# Side-chain substitutions in a minibinder against a Corynebacterium nitroreductase domain

The target is a nitroreductase domain-containing protein from Corynebacterium.

Target sequence: MSLSVKEAIESRRATRKYTDQPVSDEVLDRVVGLALQAPSAFNAQRADLVVIRDQAVKDGIFAASNQKQLRDAPVVLVAVARADQPTDLEQIMGAERAGYINNFFSKADPATLRETALKDAMLVASFALVAAQSEGLATSPTTGWDESKVLEAIGLGGRNDRAVGLVIGMGYPDEFPANPGREANRRVNDRY

Starting binder sequence: GRTPEEDLAIRKEIQAKYLKFAAEHPNIDDLVPLSDAEKDYLKDIFGLEEFTGKNVRNAMMSLL

Folding the sequences together gives this model.
């Protein structure tokens, strides 16, 4: 039985110890499918979700991060941003719309292309956290890794047109961390 | 064993010590001054064996 969206959001913790229970292909497919429903600018879908079961790849992620939960997790997810001009918009939306949107992206400088793609990738990653929680899985979302080494571990070594949004350990929980607390006073009405 | 509440408190202390280290030490490869309990936490949760500024920073950038 899956959790509601509210229950998944409220119960989610950064879990860094996992049991030996494997994540089935069926559960993994549901989580990934839900994550990839994330919105993107123009529906241009400038993000990929790399799904990692292979221990050698996880060992490379561990070398990039020195965070053992990424080696130990039965699944690691990497949200990757496509920081270059899109090449697949015609397939996604047809030639006319692709033309307008390609023209928009052709005017953006590299920093803007990277920033906007990272926004798309972080939405995919965020949806993955909630989807995993709703399926009874737990996650450890991480930054602090060496991006170039993460890219190398996932077969993108030396790529300047790819960026890493988030690296996520995922598995059935073997710990239940305390709620770290969230300050309620971060809401701003109308303006600063 | 540590309780979940003790883990959170220890993590907050490590973060504070890292921020002080970062303000006072120009070399990220220097060792961060940590208590035995803080080192045990970092070994248990993140698998750290060497408590350099870089390694502690990377661990503290795992999200909550």

All structures and binding effects described here are computed predictions, not measurements.

## F46Y and M61L

Binder Phe46, in helix 2, packs against target Arg16, Gln67 and Gln69 and shares a main-chain hydrogen bond with Lys68. Binder Met61, in helix 3, lies against target Thr143 and Gly144, its backbone bonded to Thr143. With F46Y and M61L, predicted affinity shows no real departure from that of the starting design, which remains the incumbent, the best design so far.

Tyr46 keeps the old contacts and adds a hydrogen bond to target Arg16, while Leu61 reproduces those of methionine. Both substitutions preserve the character of the side chain, which probably explains the tolerance.

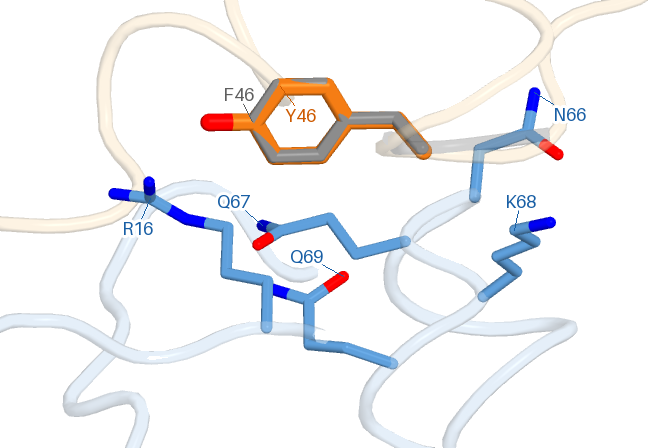
F46Y beside target Arg16 and Asn66 to Gln69, with the old side chain in gray, the new one in orange and target residues in blue. Dashes in these pictures mark polar contacts in a single prediction; the description keeps to bonds found in a majority of the models.

## G53S and R57K

Binder Gly53 and Arg57 sit in helix 3, and neither has a steady contact with the target. Evaluated computationally, G53S with R57K looks like a downgrade, and the pair is dropped.

Neither new residue engages the target, so the contacts do not explain the loss. An effect within the binder's own helix is possible.

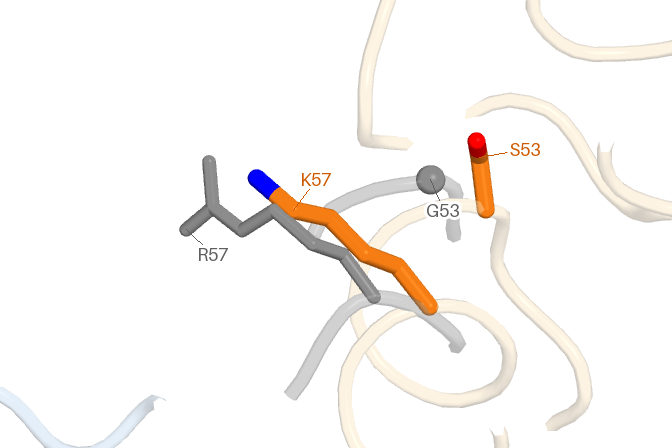
G53S and R57K, with no target residue near enough to be drawn.

## L48I and G53S

Binder Leu48, in the loop after helix 2, packs against target Asn66, whereas Gly53 stays clear of the interface. Given L48I and G53S, the variant is expected to bind about as well as the incumbent, which stays in place.

Ile48 only grazes target Asn66, and Ser53 makes no lasting contact. Hydrophobic packing against this polar amide may have been worth little to begin with.

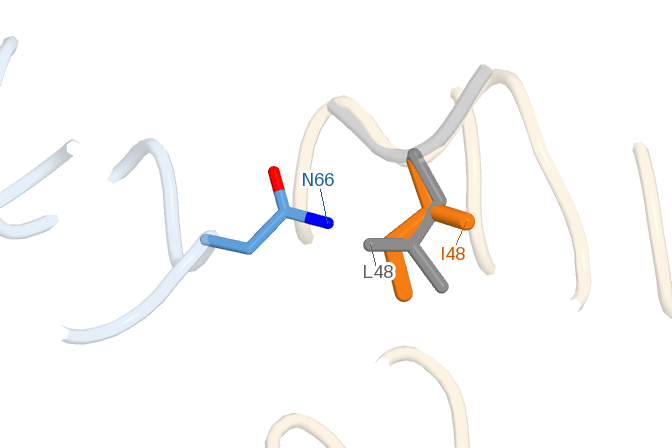
L48I next to target Asn66.

## K43E and D44E

In binder helix 2, Lys43 brushes target Lys68. Its neighbor Asp44 forms a salt bridge with target Lys17 and a backbone hydrogen bond to Lys68. Computationally, the binder carrying K43E and D44E compares very unfavorably with the incumbent and is discarded.

The variant cannot be placed reliably on the target, leaving no contacts to interpret. Glutamate's extra methylene might misplace the charge at position 44, or the charge reversal at 43 might disturb the binder. Acidic residues near target lysines evidently do not guarantee a gain.

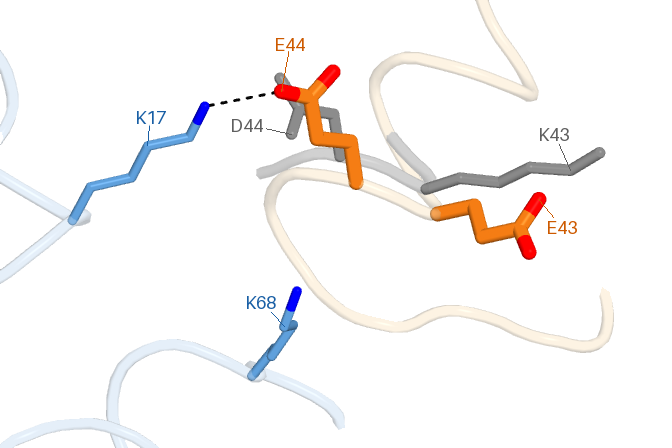
D44E and K43E with target Lys17 and Lys68.

## L48N and L64D

Binder Leu48 rests on target Asn66. The C-terminal Leu64 packs against target Pro180, while its backbone hydrogen-bonds to Arg12 and Arg182. Following L48N and L64D, the complex is predicted to be far more stable. This variant becomes the incumbent, and both substitutions are carried forward.

Asn48 hydrogen-bonds to the backbone of target Asn66. Asp64 gives up the Pro180 packing but retains the backbone bonds and gains a salt bridge with target Arg16. Binder Ser62 loses its bond to target Gln69. Each new residue plausibly suits its surroundings better than leucine, with an amide facing a polar loop and a carboxylate among arginines, although their contributions cannot be separated.

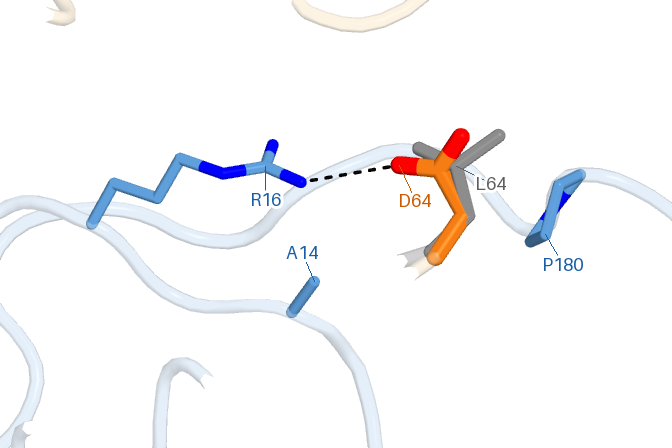
L64D among target Ala14, Arg16 and Pro180.

## K43I and F46Y

Binder Lys43 has only a glancing contact with target Lys68, and Phe46 lies against target Arg16, Gln67 and Gln69. The predicted affinity with K43I and F46Y marks a decline from the incumbent, so neither is kept.

Ile43 is as marginal to the interface as lysine was, and Tyr46 again hydrogen-bonds to target Arg16. Elsewhere, binder Ser62 regains its bond to target Gln69, while binder Asn58 stops packing on target Gly144. Since F46Y was tolerated alongside M61L, suspicion falls on K43I, but the background has also changed.

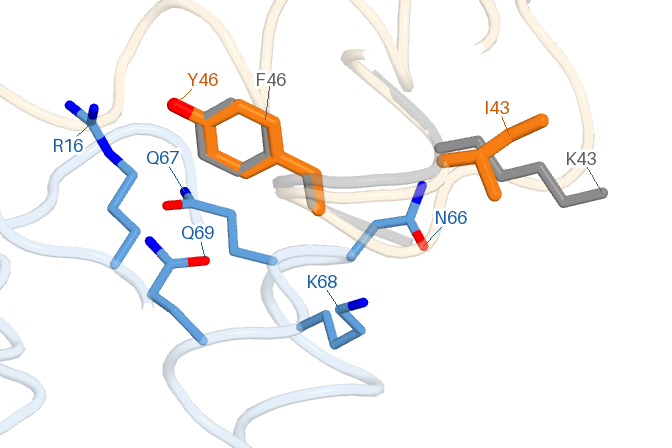
F46Y and K43I with target Arg16 and Asn66 to Gln69.

## N55Q and S62E

Binder Asn55, in helix 3, hydrogen-bonds to target Asn66. Binder Ser62, in the C-terminal tail, hydrogen-bonds to target Arg16. In the model, N55Q with S62E looks like a severe downgrade, and the incumbent stands.

Gln55 loses the bond and only skims Asn66. Glu62 makes a salt bridge with target Arg16, bonds to Ser140 and packs against Ala14 and Arg16. However, binder Leu63 loses its backbone bond to Arg16 and its packing on target Thr142, and binder Phe46 parts from target Gln67. The longer side chains may gain new contacts only by displacing established ones.

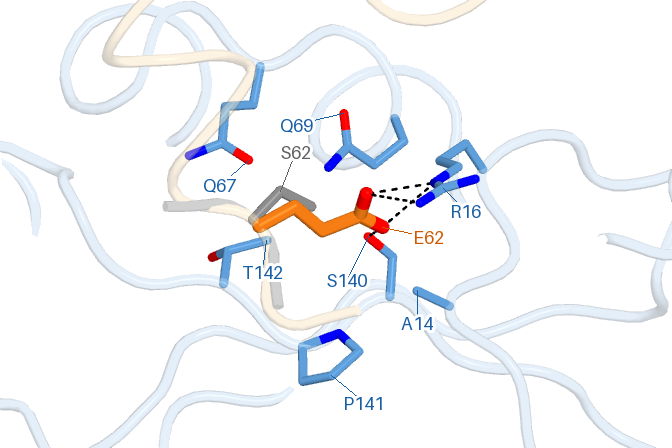
S62E surrounded by target Ala14, Arg16, Gln67, Gln69 and Ser140 to Thr142.

## F46Y and S62R

Binder Phe46 and Ser62 both meet target Arg16, one by packing and the other by a hydrogen bond. Given F46Y and S62R, the variant is expected to fall far short of the incumbent and is set aside.

No dependable binding mode emerges. F46Y has been accommodated before, making S62R the likelier cause: it would bring a long, positive side chain up to target Arg16. Variants with a large residue of either charge at 62 have now fared badly, suggesting limited room.

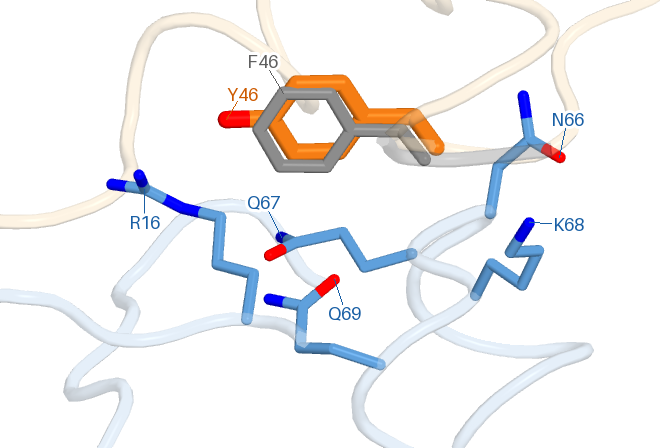
F46Y with target Arg16, Gln67, Lys68 and Gln69.

## Y41L and L63Y

Binder Tyr41, in helix 2, lightly contacts target Arg16. Binder Leu63 packs on target Pro141 and Thr142, with backbone bonds to Arg16 and Pro141. By calculation, the binder carrying Y41L and L63Y binds much less favorably than the incumbent, and both are discarded.

Leu41 has no steady target contact. Tyr63 keeps the backbone bonds, trades target Thr142 for Thr143 and Leu166, and hydrogen-bonds to Thr143. Binder Ser62 gains a backbone bond to target Arg16, but binder Met61 loses one to Thr143. The cost could lie in accommodating the hydroxyl at 63 or in removing a ring at 41 that supports the binder's fold.

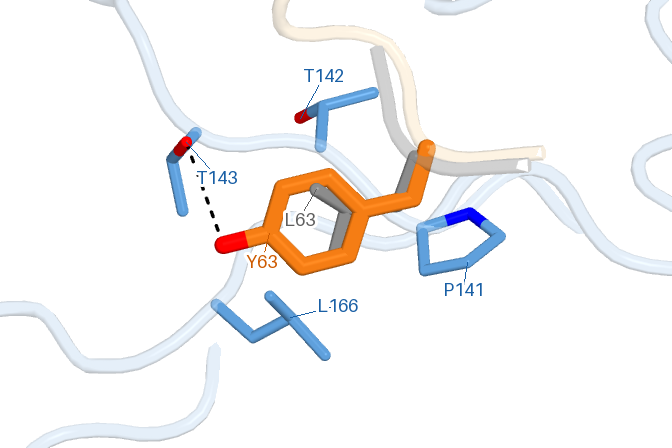
L63Y against target Pro141, Thr142, Thr143 and Leu166.

## I45F and N58L

Binder Ile45, in helix 2, packs on target Arg16. Binder Asn58, in helix 3, bonds to the backbone of target Ser65, packs on Gly144 and bonds through its own backbone to Gln67. Following I45F and N58L, the modelled complex is less stable, and the incumbent is retained.

Phe45 packs on target Lys17 instead of Arg16. Leu58 preserves the Gln67 and Gly144 contacts but has no polar group to offer Ser65. Either loss could contribute.

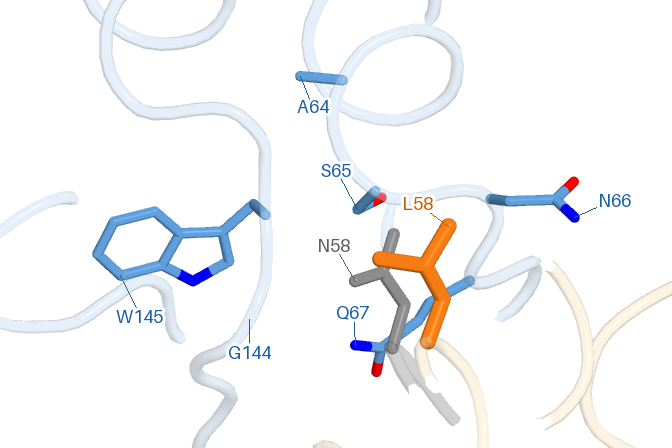
N58L near target Ser65, Asn66, Gln67 and Gly144.

## R11Q and D64L

Binder Arg11, in helix 1, lies near the like charge of target Arg16, with which binder Asp64 forms its salt bridge. With R11Q and D64L, predicted affinity declines steeply from the incumbent, so the pair is not adopted.

Gln11 removes the like-charge pairing and scarcely reaches Arg16. Leu64 returns to target Pro180 and forfeits the salt bridge. Binder Asn48 and Ser62 gain bonds to target Asn66 and Gln69, respectively, while binder Asn58 leaves target Gly144. The result mirrors the earlier gain with L64D and supports a role for the carboxylate, though R11Q may share the responsibility.

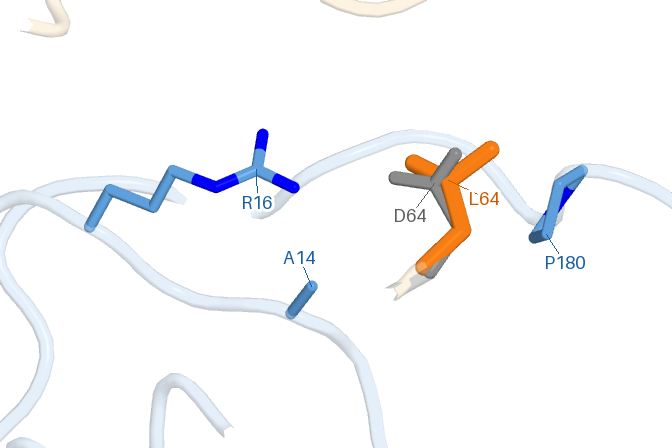
D64L with target Ala14, Arg16 and Pro180.

## E5R and N58P

Binder Glu5, in helix 1, just reaches target Ala178, while binder Asn58 engages target Ser65, Gln67 and Gly144. Assessed in silico, E5R with N58P appears to be a major downgrade and is dropped.

Arg5 remains peripheral. Pro58 loses the asparagine's contacts and packs on target Asn66 instead. Binder Phe46 also loses target Gln67, Lys68 and Gln69, although binder Ile45 gains target Lys17 and binder Ser62 bonds to Gln69. Proline lacks a backbone amide hydrogen and distorts helices, so it is the probable source of this rearrangement.

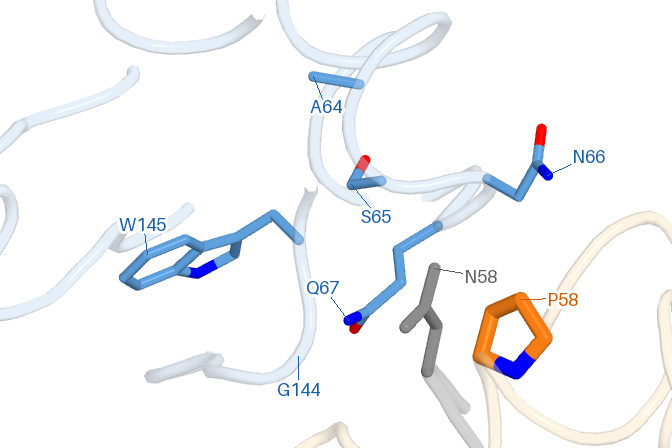
N58P beside target Ser65, Asn66, Gln67 and Gly144.

## E5K and L63F

Binder Glu5 sits at the fringe of the interface by target Ala178, and binder Leu63 rests on target Pro141 and Thr142. Given E5K and L63F, the variant is expected roughly to equal the incumbent, which is kept.

Lys5 still only grazes Ala178. Like tyrosine, Phe63 retains its backbone bonds and packs on target Pro141, Thr143 and Leu166, and binder Met61 again loses a bond to Thr143. An aromatic ring therefore seems to fit, which points to the hydroxyl or to Y41L as the cause of the earlier loss.

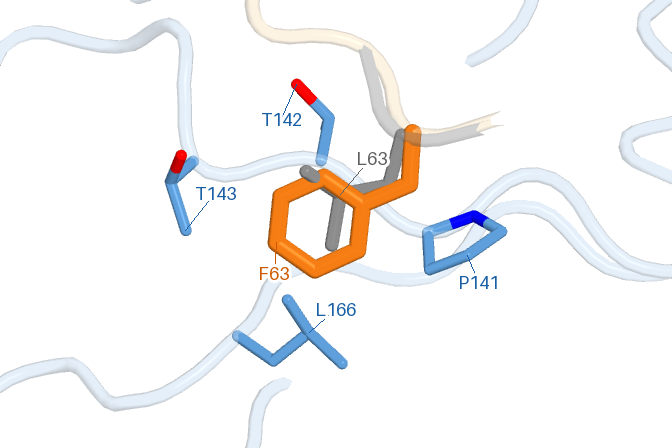
L63F against target Pro141, Thr142, Thr143 and Leu166.

## Q15K and G53S

Binder Gln15, in helix 1, and Gly53, in helix 3, both lack steady contacts with the target. Computationally, the binder carrying Q15K and G53S binds more favorably than the incumbent and replaces it, adding these substitutions to L48N and L64D.

Neither new residue engages the target, but binder Asn58 gains a hydrogen bond to the backbone of target Gly144. The benefit is presumably indirect, perhaps through better-ordered helices. G53S has also appeared in a poorer and an unchanged variant, so it cannot be credited alone.

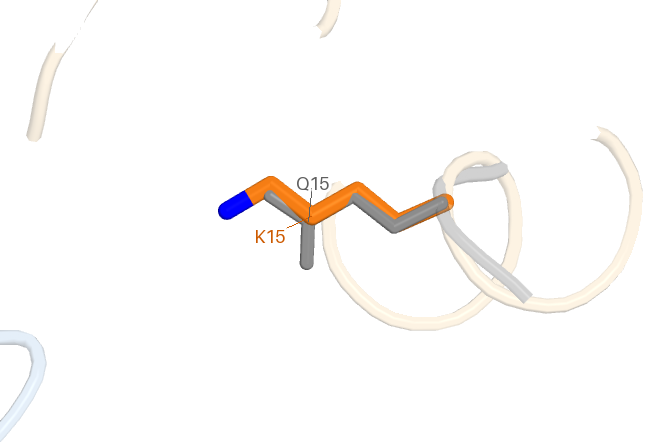
Q15K, with no target residue close enough to be shown.

## N55L and D64V

Binder Asn55 packs against and hydrogen-bonds to target Asn66, and binder Asp64 pairs with target Arg16. Following N55L and D64V, the complex is predicted to be much less stable, and neither substitution is retained.

The model finds no trustworthy placement for this binder. Both new side chains are hydrophobic, so a likely explanation is the simultaneous loss of the hydrogen bond and the salt bridge.

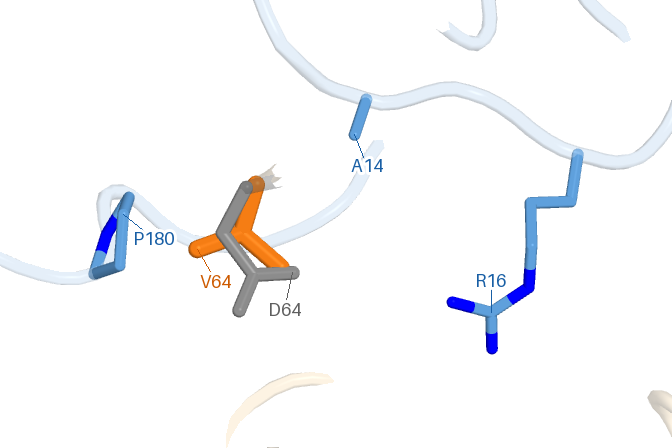
D64V with target Ala14, Arg16 and Pro180.

## I45F and F46Y

Binder Ile45 and Phe46 both pack on target Arg16, and Phe46 also engages Gln67, Lys68 and Gln69. Predicted affinity with I45F and F46Y falls far below that of the incumbent, which stays.

Phe45 packs on target Arg16 and Lys17 and takes over the main-chain bond to Lys68. Tyr46 is left against target Asn66 and Gln67. Binder Asp44 and Asn48 lose their bonds to target Lys68 and Asn66, despite added packing by the tail. The enlarged pair appears to shift helix 2 along the target, and both variants containing I45F have lost ground.

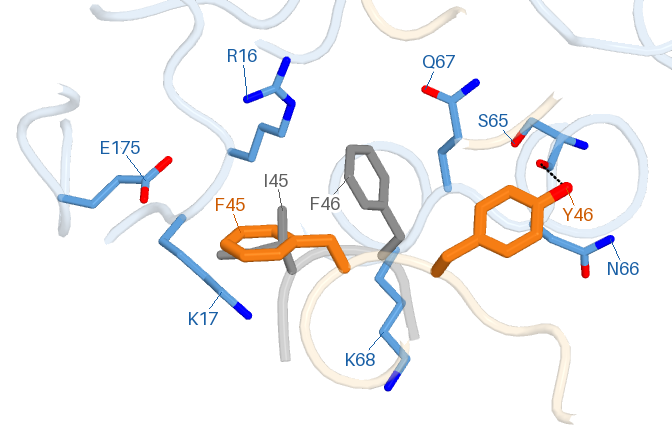
F46Y and I45F among target Arg16, Lys17 and Ser65 to Lys68.

## P4Q and D44W

Binder Pro4, in helix 1, packs on target Pro177 and Ala178. Binder Asp44 pairs with target Lys17 and bonds through its backbone to Lys68. In the calculation, P4Q with D44W looks like a downgrade, and the variant is set aside.

Gln4 packs on target Phe176 and Pro177. Trp44 lies against target Lys17 and makes a backbone bond to it, but the salt bridge and the Lys68 bond disappear. Packing may be a poor replacement for the charge pair, though P4Q could also contribute.

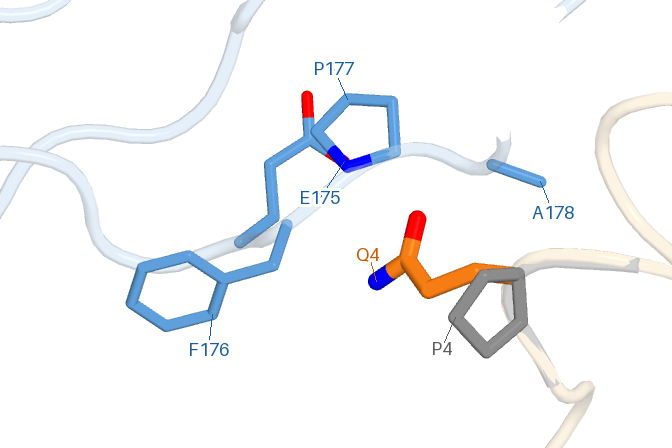
P4Q alongside target Glu175, Phe176, Pro177 and Ala178.

## R11V and N55D

Binder Arg11 lies close to target Arg16, and binder Asn55 hydrogen-bonds to target Asn66. Given R11V and N55D, the variant is expected to bind far more weakly than the incumbent and is not kept.

No reliable complex is obtained, so any explanation is tentative. Aspartate retains the shape of asparagine but lacks its donor group and adds a charge, while valine is poorly suited to a helix.

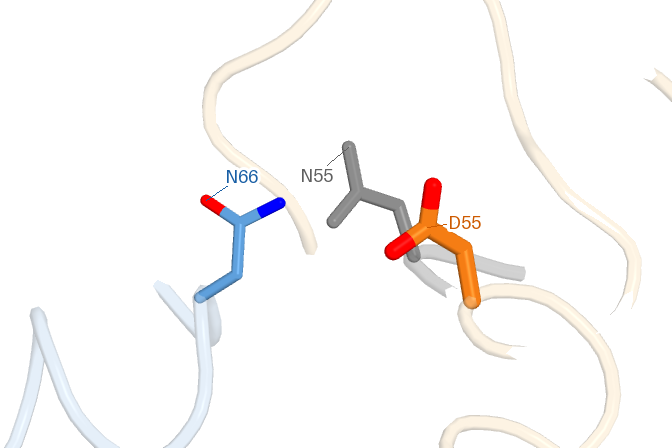
N55D next to target Asn66.

## The final design and what the target favors

The best design overall carries Q15K, L48N, G53S and L64D. It is predicted to bind far better than the starting design, and its interface is modelled with confidence.

Final binder sequence: GRTPEEDLAIRKEIKAKYLKFAAEHPNIDDLVPLSDAEKDYLKDIFGNEEFTSKNVRNAMMSLD

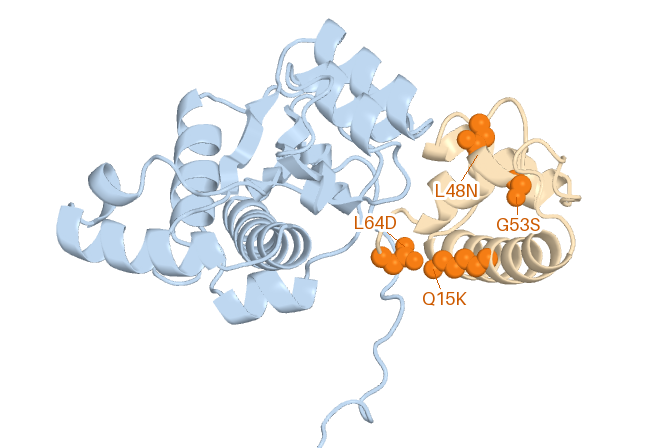
The final complex, with the target in pale blue, the binder in pale orange and side chains that differ from the start as orange spheres.

The predictions favor a binder tail anchored through its backbone to target Arg12, Arg16, Pro141, Thr143 and Arg182. Within that tail, they favor a small polar residue at 62, a hydrophobic residue such as leucine or phenylalanine at 63, and aspartate at 64 to pair with target Arg16. Position 61 appears to accept methionine or leucine.

In binder helix 2, they favor Asp44 opposite target Lys17, the aliphatic Ile45 against Arg16, and an aromatic ring at 46, where tyrosine shows no advantage over phenylalanine. Asparagines at binder positions 48, 55 and 58 supply short amides for the polar target surface at Ser65, Asn66 and Gly144. Binder Pro4 and Leu8 add packing on target Pro177, Ala178 and Pro180.

The predictions argue against large charged residues at 62, hydrophobic residues at 64, phenylalanine at 45, leucine or proline at 58, and replacement of Asp44 or Asn55. Both variants that remove binder Arg11 also fare poorly, despite its proximity to target Arg16. Because every substitution is tested with a partner, these preferences remain inferences, most secure where several variants agree.